# Designing a nanobody against the sulfurtransferase TusA

The target is TusA, a small sulfur-carrier protein.

Target sequence: MSVTPNQTLDARNMSCPMPVLKTKKAMKGMEIGHVLEIIATDPGSMKDMASFCRTTGQELISSEEKSDKTYRFLIKKNK

Starting nanobody: QVQLVESGGGLVQPGRSLRLSCAASGYSDDIFFVAWYRQAPGKQRELVASIHIFYPDKYADSVKGRFTISRDNGKNTVYLQMNSLKPEDTAVYYCNVDLDDYWGQGTQVTVSS

Predicted complex (target, then binder):
Amino acid sequence: MSVTPNQTLDARNMSCPMPVLKTKKAMKGMEIGHVLEIIATDPGSMKDMASFCRTTGQELISSEEKSDKTYRFLIKKNK
Amino acid sequence: QVQLVESGGGLVQPGRSLRLSCAASGYSDDIFFVAWYRQAPGKQRELVASIHIFYPDKYADSVKGRFTISRDNGKNTVYLQMNSLKPEDTAVYYCNVDLDDYWGQGTQVTVSS
């Protein structure tokens, strides 16, 4: 199943906690029901995005490590 | 929008202490990250200390064991306790929350023998 993001955040070459903080800022301006795509390179982002979604009530649709060692997240704004 | 006001700087002799304060107005309960940065003349702004709700507090190697960051419960105030100050600590100190683009004026710390 393919989910088309409404907005993409490029967080490559950022060390934790920057990707999750940028994600928080980007989602503040998004409409409820929209999907943010985040692309990161720091492996700590997988823990951070899961914690972000758990803490804020947003939905982590997918969390994937790619073969090129990038990480792709789809987060739906629920609140 | 969060606004930040730093205070507590001054001119002190080496080996003395200062406590910096940062008052955040426009407060939000969802602040994830608070930090102190500093910038000396001719140098880039550098991270000094941070609190992140998901990670242990962090300190620059040059200040470990001498500086302590803290946050006051019930107030949106962030502190930096700076002990055993050295001339190398001379800089303008800034606080920042959630890596926002907004920066205050900072507070000058000068350590001079």

The site is largely helical, with loop residues Cys16 and Pro17 alongside. Numbering is sequential along each chain, not by an antibody scheme. All structures and binding effects here are computed predictions, not measurements.

Each variant mutates the nanobody's binding loops (CDRs) and is compared with the template, the best design so far. The first template is the starting nanobody, which has no reliable pose.

## Valine in place of Phe33

Problem: What does a smaller hydrophobic residue do in CDR1?

Solution: The variant is expected to be a stronger binder and becomes the template. A credible pose emerges, with Val33 against target Leu21. Perhaps the ring was too bulky.

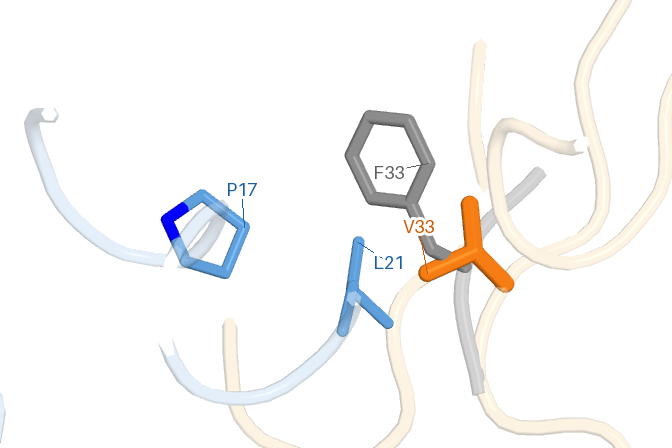
Valine (orange) in place of Phe33 (gray), with target Pro17 and Leu21 (blue). Throughout, dashed lines are the polar contacts of just the one model drawn; the text counts only contacts that most of the models share.

## Glutamine in place of Phe54

Problem: How does a polar side chain fare in CDR2?

Solution: The predicted effect is negative. Phe54 rests against target Val20, Ser51 and Phe52, whereas glutamine leaves the pose uncertain. This mostly nonpolar patch probably suits a ring better than an amide.

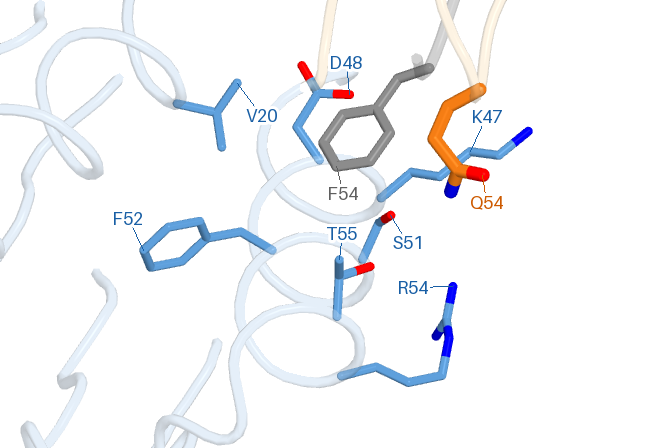
Glutamine in place of Phe54, with target Val20, Ser51 and Phe52.

## Phenylalanine in place of His52, glutamate in place of Asp100

Problem: What follows from these CDR2 and CDR3 mutations?

Solution: The predicted effect is strongly positive, and both enter the template. Histidine touches target Pro17; the less polar phenylalanine also covers Cys16. Aspartate grazes target Lys25; the longer glutamate forms a salt bridge. Binder Phe32 and Val33 gain target Val20 and Pro17, respectively. Neither mutation can be credited alone.

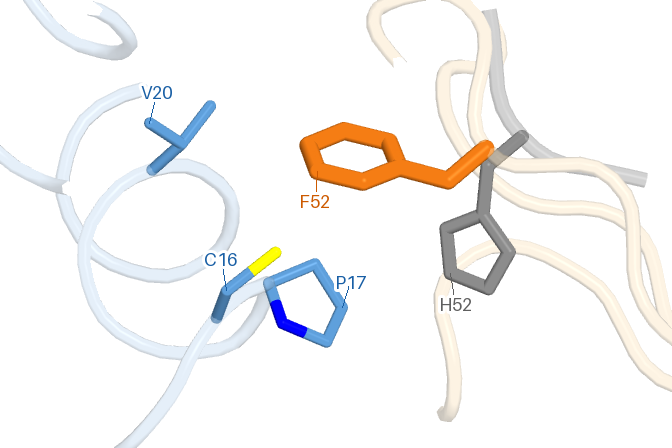
Phenylalanine in place of His52, with target Cys16, Pro17 and Val20.

## Serine in place of Val33, leucine in place of Tyr55

Problem: What happens with smaller residues in CDR1 and CDR2?

Solution: A much weaker binder is expected. Serine keeps target Leu21 but loses Pro17. Leucine keeps target Cys16 but lacks tyrosine's packing and hydrogen bond with Asp48. Binder Leu99 also loses target Pro17. Either mutation could be responsible.

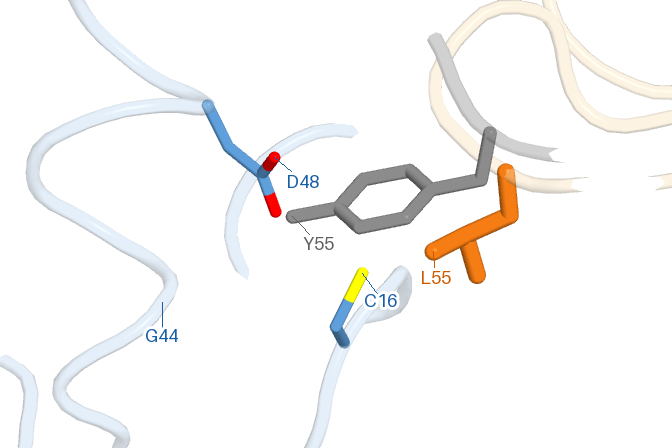
Leucine in place of Tyr55, with target Cys16 and Asp48.

## Tyrosine in place of Leu99

Problem: How does a ring fare in CDR3?

Solution: The predicted effect is neutral, so the template stays. Both residues lie against target Pro17, Met18 and Leu21, suggesting this nonpolar surface accepts either shape.

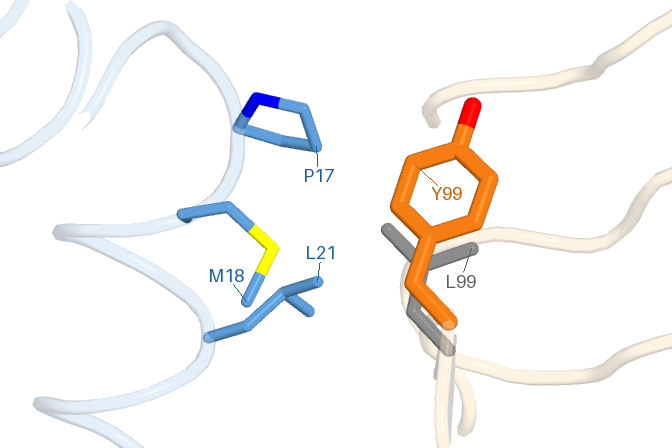
Tyrosine in place of Leu99, with target Pro17, Met18 and Leu21.

## Asparagine in place of Asp98

Problem: What does removing this CDR3 charge do?

Solution: The predicted effect is strongly negative. Aspartate touches target Leu21 and forms a salt bridge with Lys24; asparagine yields no dependable pose. Their shapes are nearly identical, so the charge probably matters.

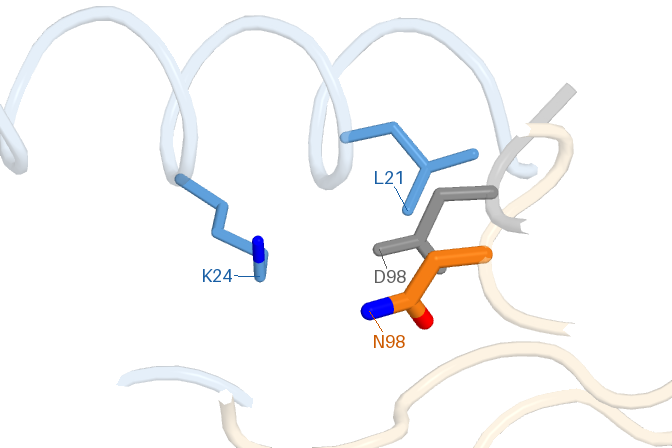
Asparagine in place of Asp98, with target Leu21 and Lys24.

## Threonine in place of Phe32

Problem: How does a small polar residue do in CDR1?

Solution: This variant is expected to be a far weaker binder. The ring packs against target Val20, Lys24 and Phe52. Threonine instead touches Leu21 and hydrogen-bonds to Lys24, while binder Phe54 loses target Ser51 and Phe52. The new bond apparently cannot repay the lost packing.

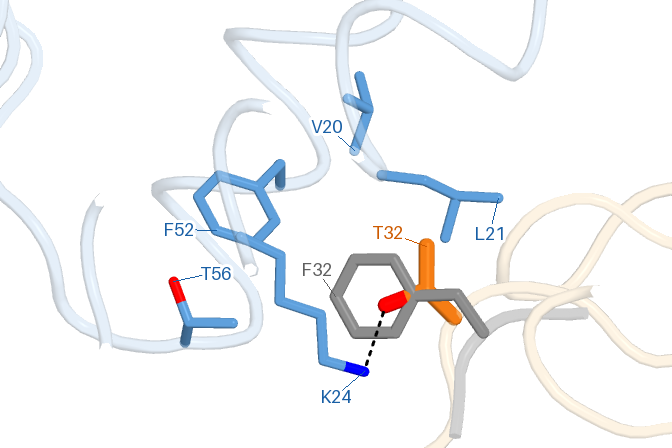
Threonine in place of Phe32, with target Val20, Leu21, Lys24 and Phe52.

## Methionine in place of both Phe52 and Leu99

Problem: What do flexible chains do in CDR2 and CDR3?

Solution: The predicted effect is large and negative. Binder Met99 retains leucine's contacts, but Met52 keeps target Pro17 and loses Cys16. Binder Phe32 and Val33 lose target Val20 and Pro17, respectively. This suggests position 52 is responsible, though neither mutation is tested alone.

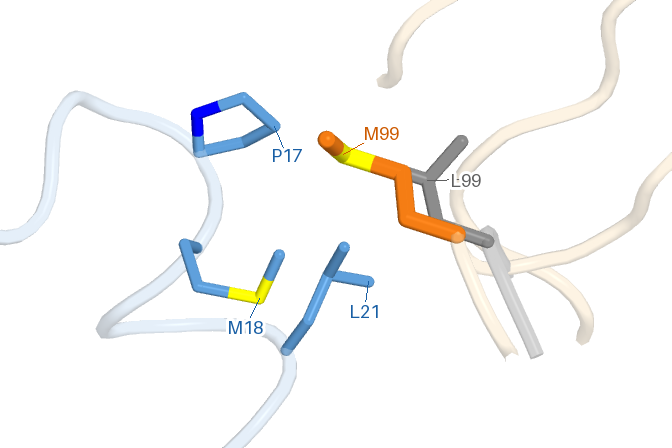
Methionine in place of Leu99, with target Pro17, Met18 and Leu21.

## Glutamate in place of Asp29

Problem: What does a longer acid do in CDR1?

Solution: Predicted binding is about the same, and the template stands. Glutamate keeps the salt bridge to target Lys28 and adds one to Lys24. The contacts do not explain why this brings no gain.

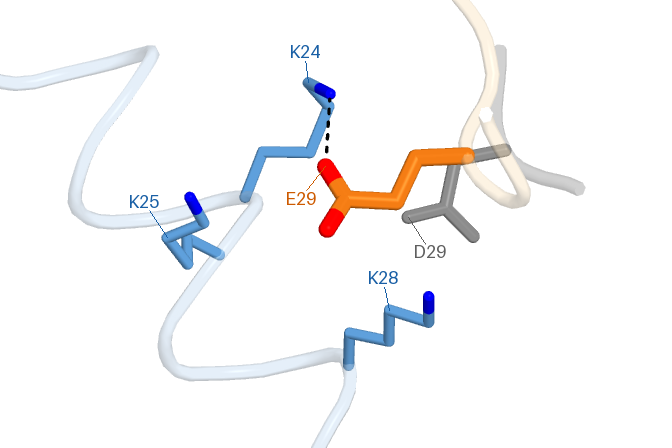
Glutamate in place of Asp29, with target Lys24 and Lys28.

## Phenylalanine in place of Tyr55

Problem: What happens without this CDR2 hydroxyl?

Solution: A much weaker binder is expected. The ring still meets target Cys16 and Asp48, but the hydrogen bond to Asp48 disappears. That carboxylate probably needs a polar partner, which leucine also fails to supply.

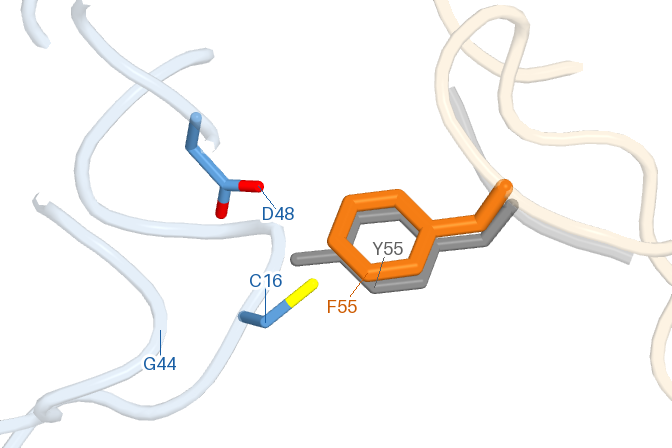
Phenylalanine in place of Tyr55, with target Cys16 and Asp48.

## Tryptophan in place of Asp29, aspartate in place of Glu100

Problem: How do a CDR1 ring and a shorter CDR3 acid combine?

Solution: The predicted effect is negative. Tryptophan spreads over target Lys24, Met27, Lys28, Phe52 and Thr56 but forfeits the Lys28 salt bridge, while Asp100 gives up the bridge to target Lys25. Together, these losses may outweigh the added packing.

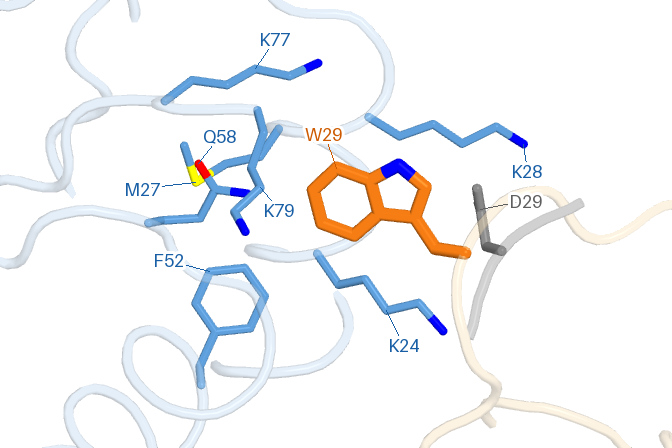
Tryptophan in place of Asp29, with target Lys24, Met27, Lys28 and Phe52.

## Leucine in place of Val33, tyrosine in place of Glu100

Problem: What do larger residues do in CDR1 and CDR3?

Solution: The variant is expected to be a weaker binder. Leucine keeps target Leu21 but loses Pro17, and tyrosine drops the bridge to target Lys25 without finding a lasting contact. Either loss may contribute.

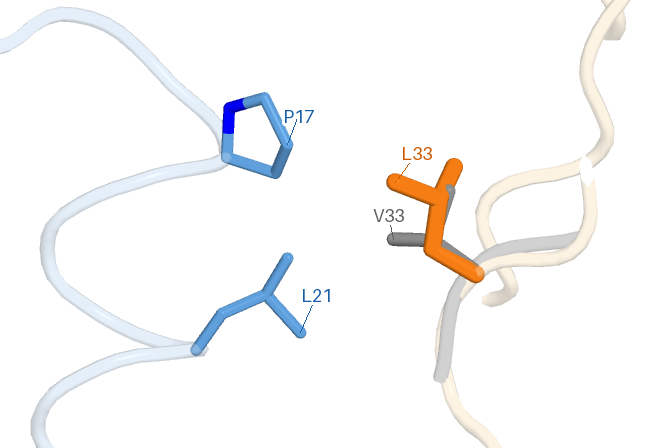
Leucine in place of Val33, with target Pro17 and Leu21.

## Arginine in place of Ser28

Problem: How does a positive charge fare in CDR1?

Solution: Little change is predicted, and the template remains. Serine hydrogen-bonds to target Lys28, which arginine merely brushes, so that bond seems dispensable.

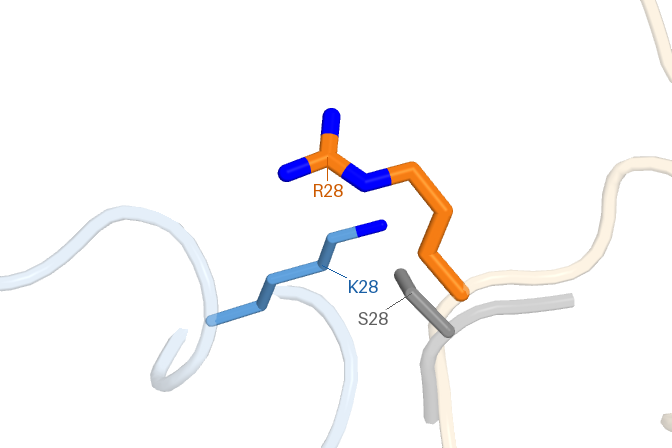
Arginine in place of Ser28, with target Lys28.

## Arginine in place of Tyr55, glutamate in place of Asp98

Problem: What follows from a CDR2 base and a longer CDR3 acid?

Solution: A stronger binder is expected, and both mutations join the template. Arginine keeps target Cys16 and replaces the hydrogen bond to Asp48 with a salt bridge. Glutamate retains the bridge to target Lys24 but leaves Leu21. Binder Phe52 gains target Val20 and Asp48, while Glu100 and Ser28 lose their bonds to target lysines. The new charge pair plausibly helps, but its share is not isolated.

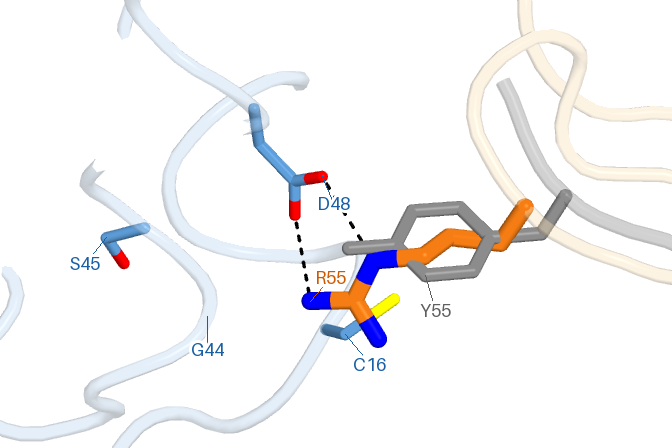
Arginine in place of Tyr55, with target Cys16 and Asp48.

## Glycine in place of Ser28, leucine in place of Ile31

Problem: What do these CDR1 mutations do together?

Solution: The predicted effect is neutral, leaving the template unchanged. Glycine gives up serine's faint contact with target Lys28, and leucine, like isoleucine, only skims target Lys24. Both positions appear peripheral.

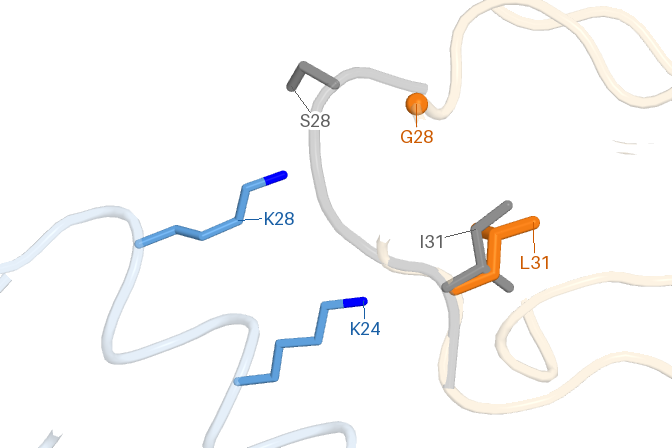
Leucine in place of Ile31 and glycine in place of Ser28, with target Lys24 and Lys28.

## Glycine in place of Phe52, tyrosine in place of Glu98

Problem: What if CDR2 loses a ring and CDR3 gains one?

Solution: The predicted effect is strongly negative, and no trustworthy pose remains. The mutations remove both the packing against target Cys16, Pro17, Val20 and Asp48 and a salt bridge to Lys24. Either loss might suffice.

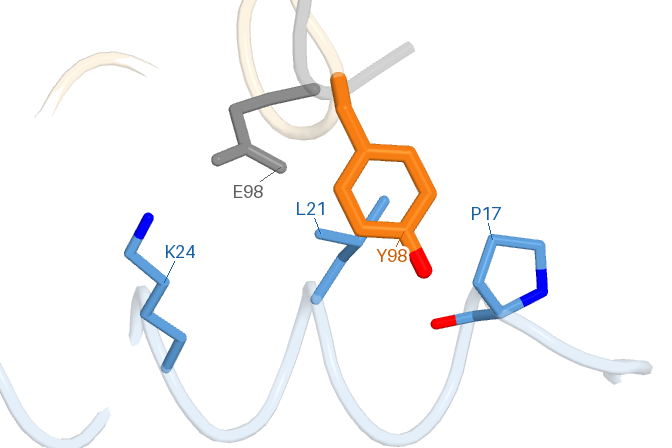
Tyrosine in place of Glu98, laid onto the template's pose, with target Pro17, Leu21 and Lys24.

## The best design

The best design carries Val33, Phe52, Arg55, Glu98 and Glu100. It has a confidently modelled interface and is expected to be a far stronger binder than the start.

Final sequence: QVQLVESGGGLVQPGRSLRLSCAASGYSDDIFVVAWYRQAPGKQRELVASIFIFRPDKYADSVKGRFTISRDNGKNTVYLQMNSLKPEDTAVYYCNVELEDYWGQGTQVTVSS

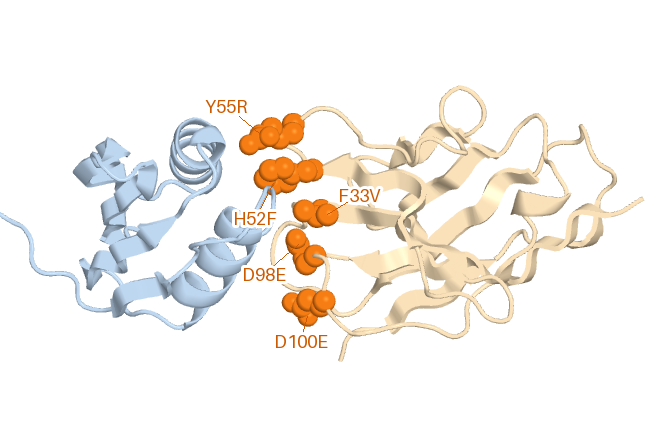
The final complex, with the target pale blue, the binder pale orange and mutated side chains as orange spheres.

## What TusA wants from a binder

The predictions favor hydrophobic cover for target Cys16, Pro17, Met18, Val20, Leu21 and Phe52. The binder supplies it with phenylalanines at 32, 52 and 54, compact valine at 33, and leucine or tyrosine at 99.

Around this core, they favor complementary partners: an acid at binder position 98 for target Lys24, probably another at 29 for Lys28, and arginine or tyrosine at 55 for Asp48. Binder Asp30 adds a backbone hydrogen bond to target Lys24. Binder positions 28 and 31 seem tolerant, and the final design lacks Glu100's salt bridge.

The predictions argue against replacing the core rings with small or polar residues, neutralizing position 98, or facing target Asp48 with a purely nonpolar residue at 55.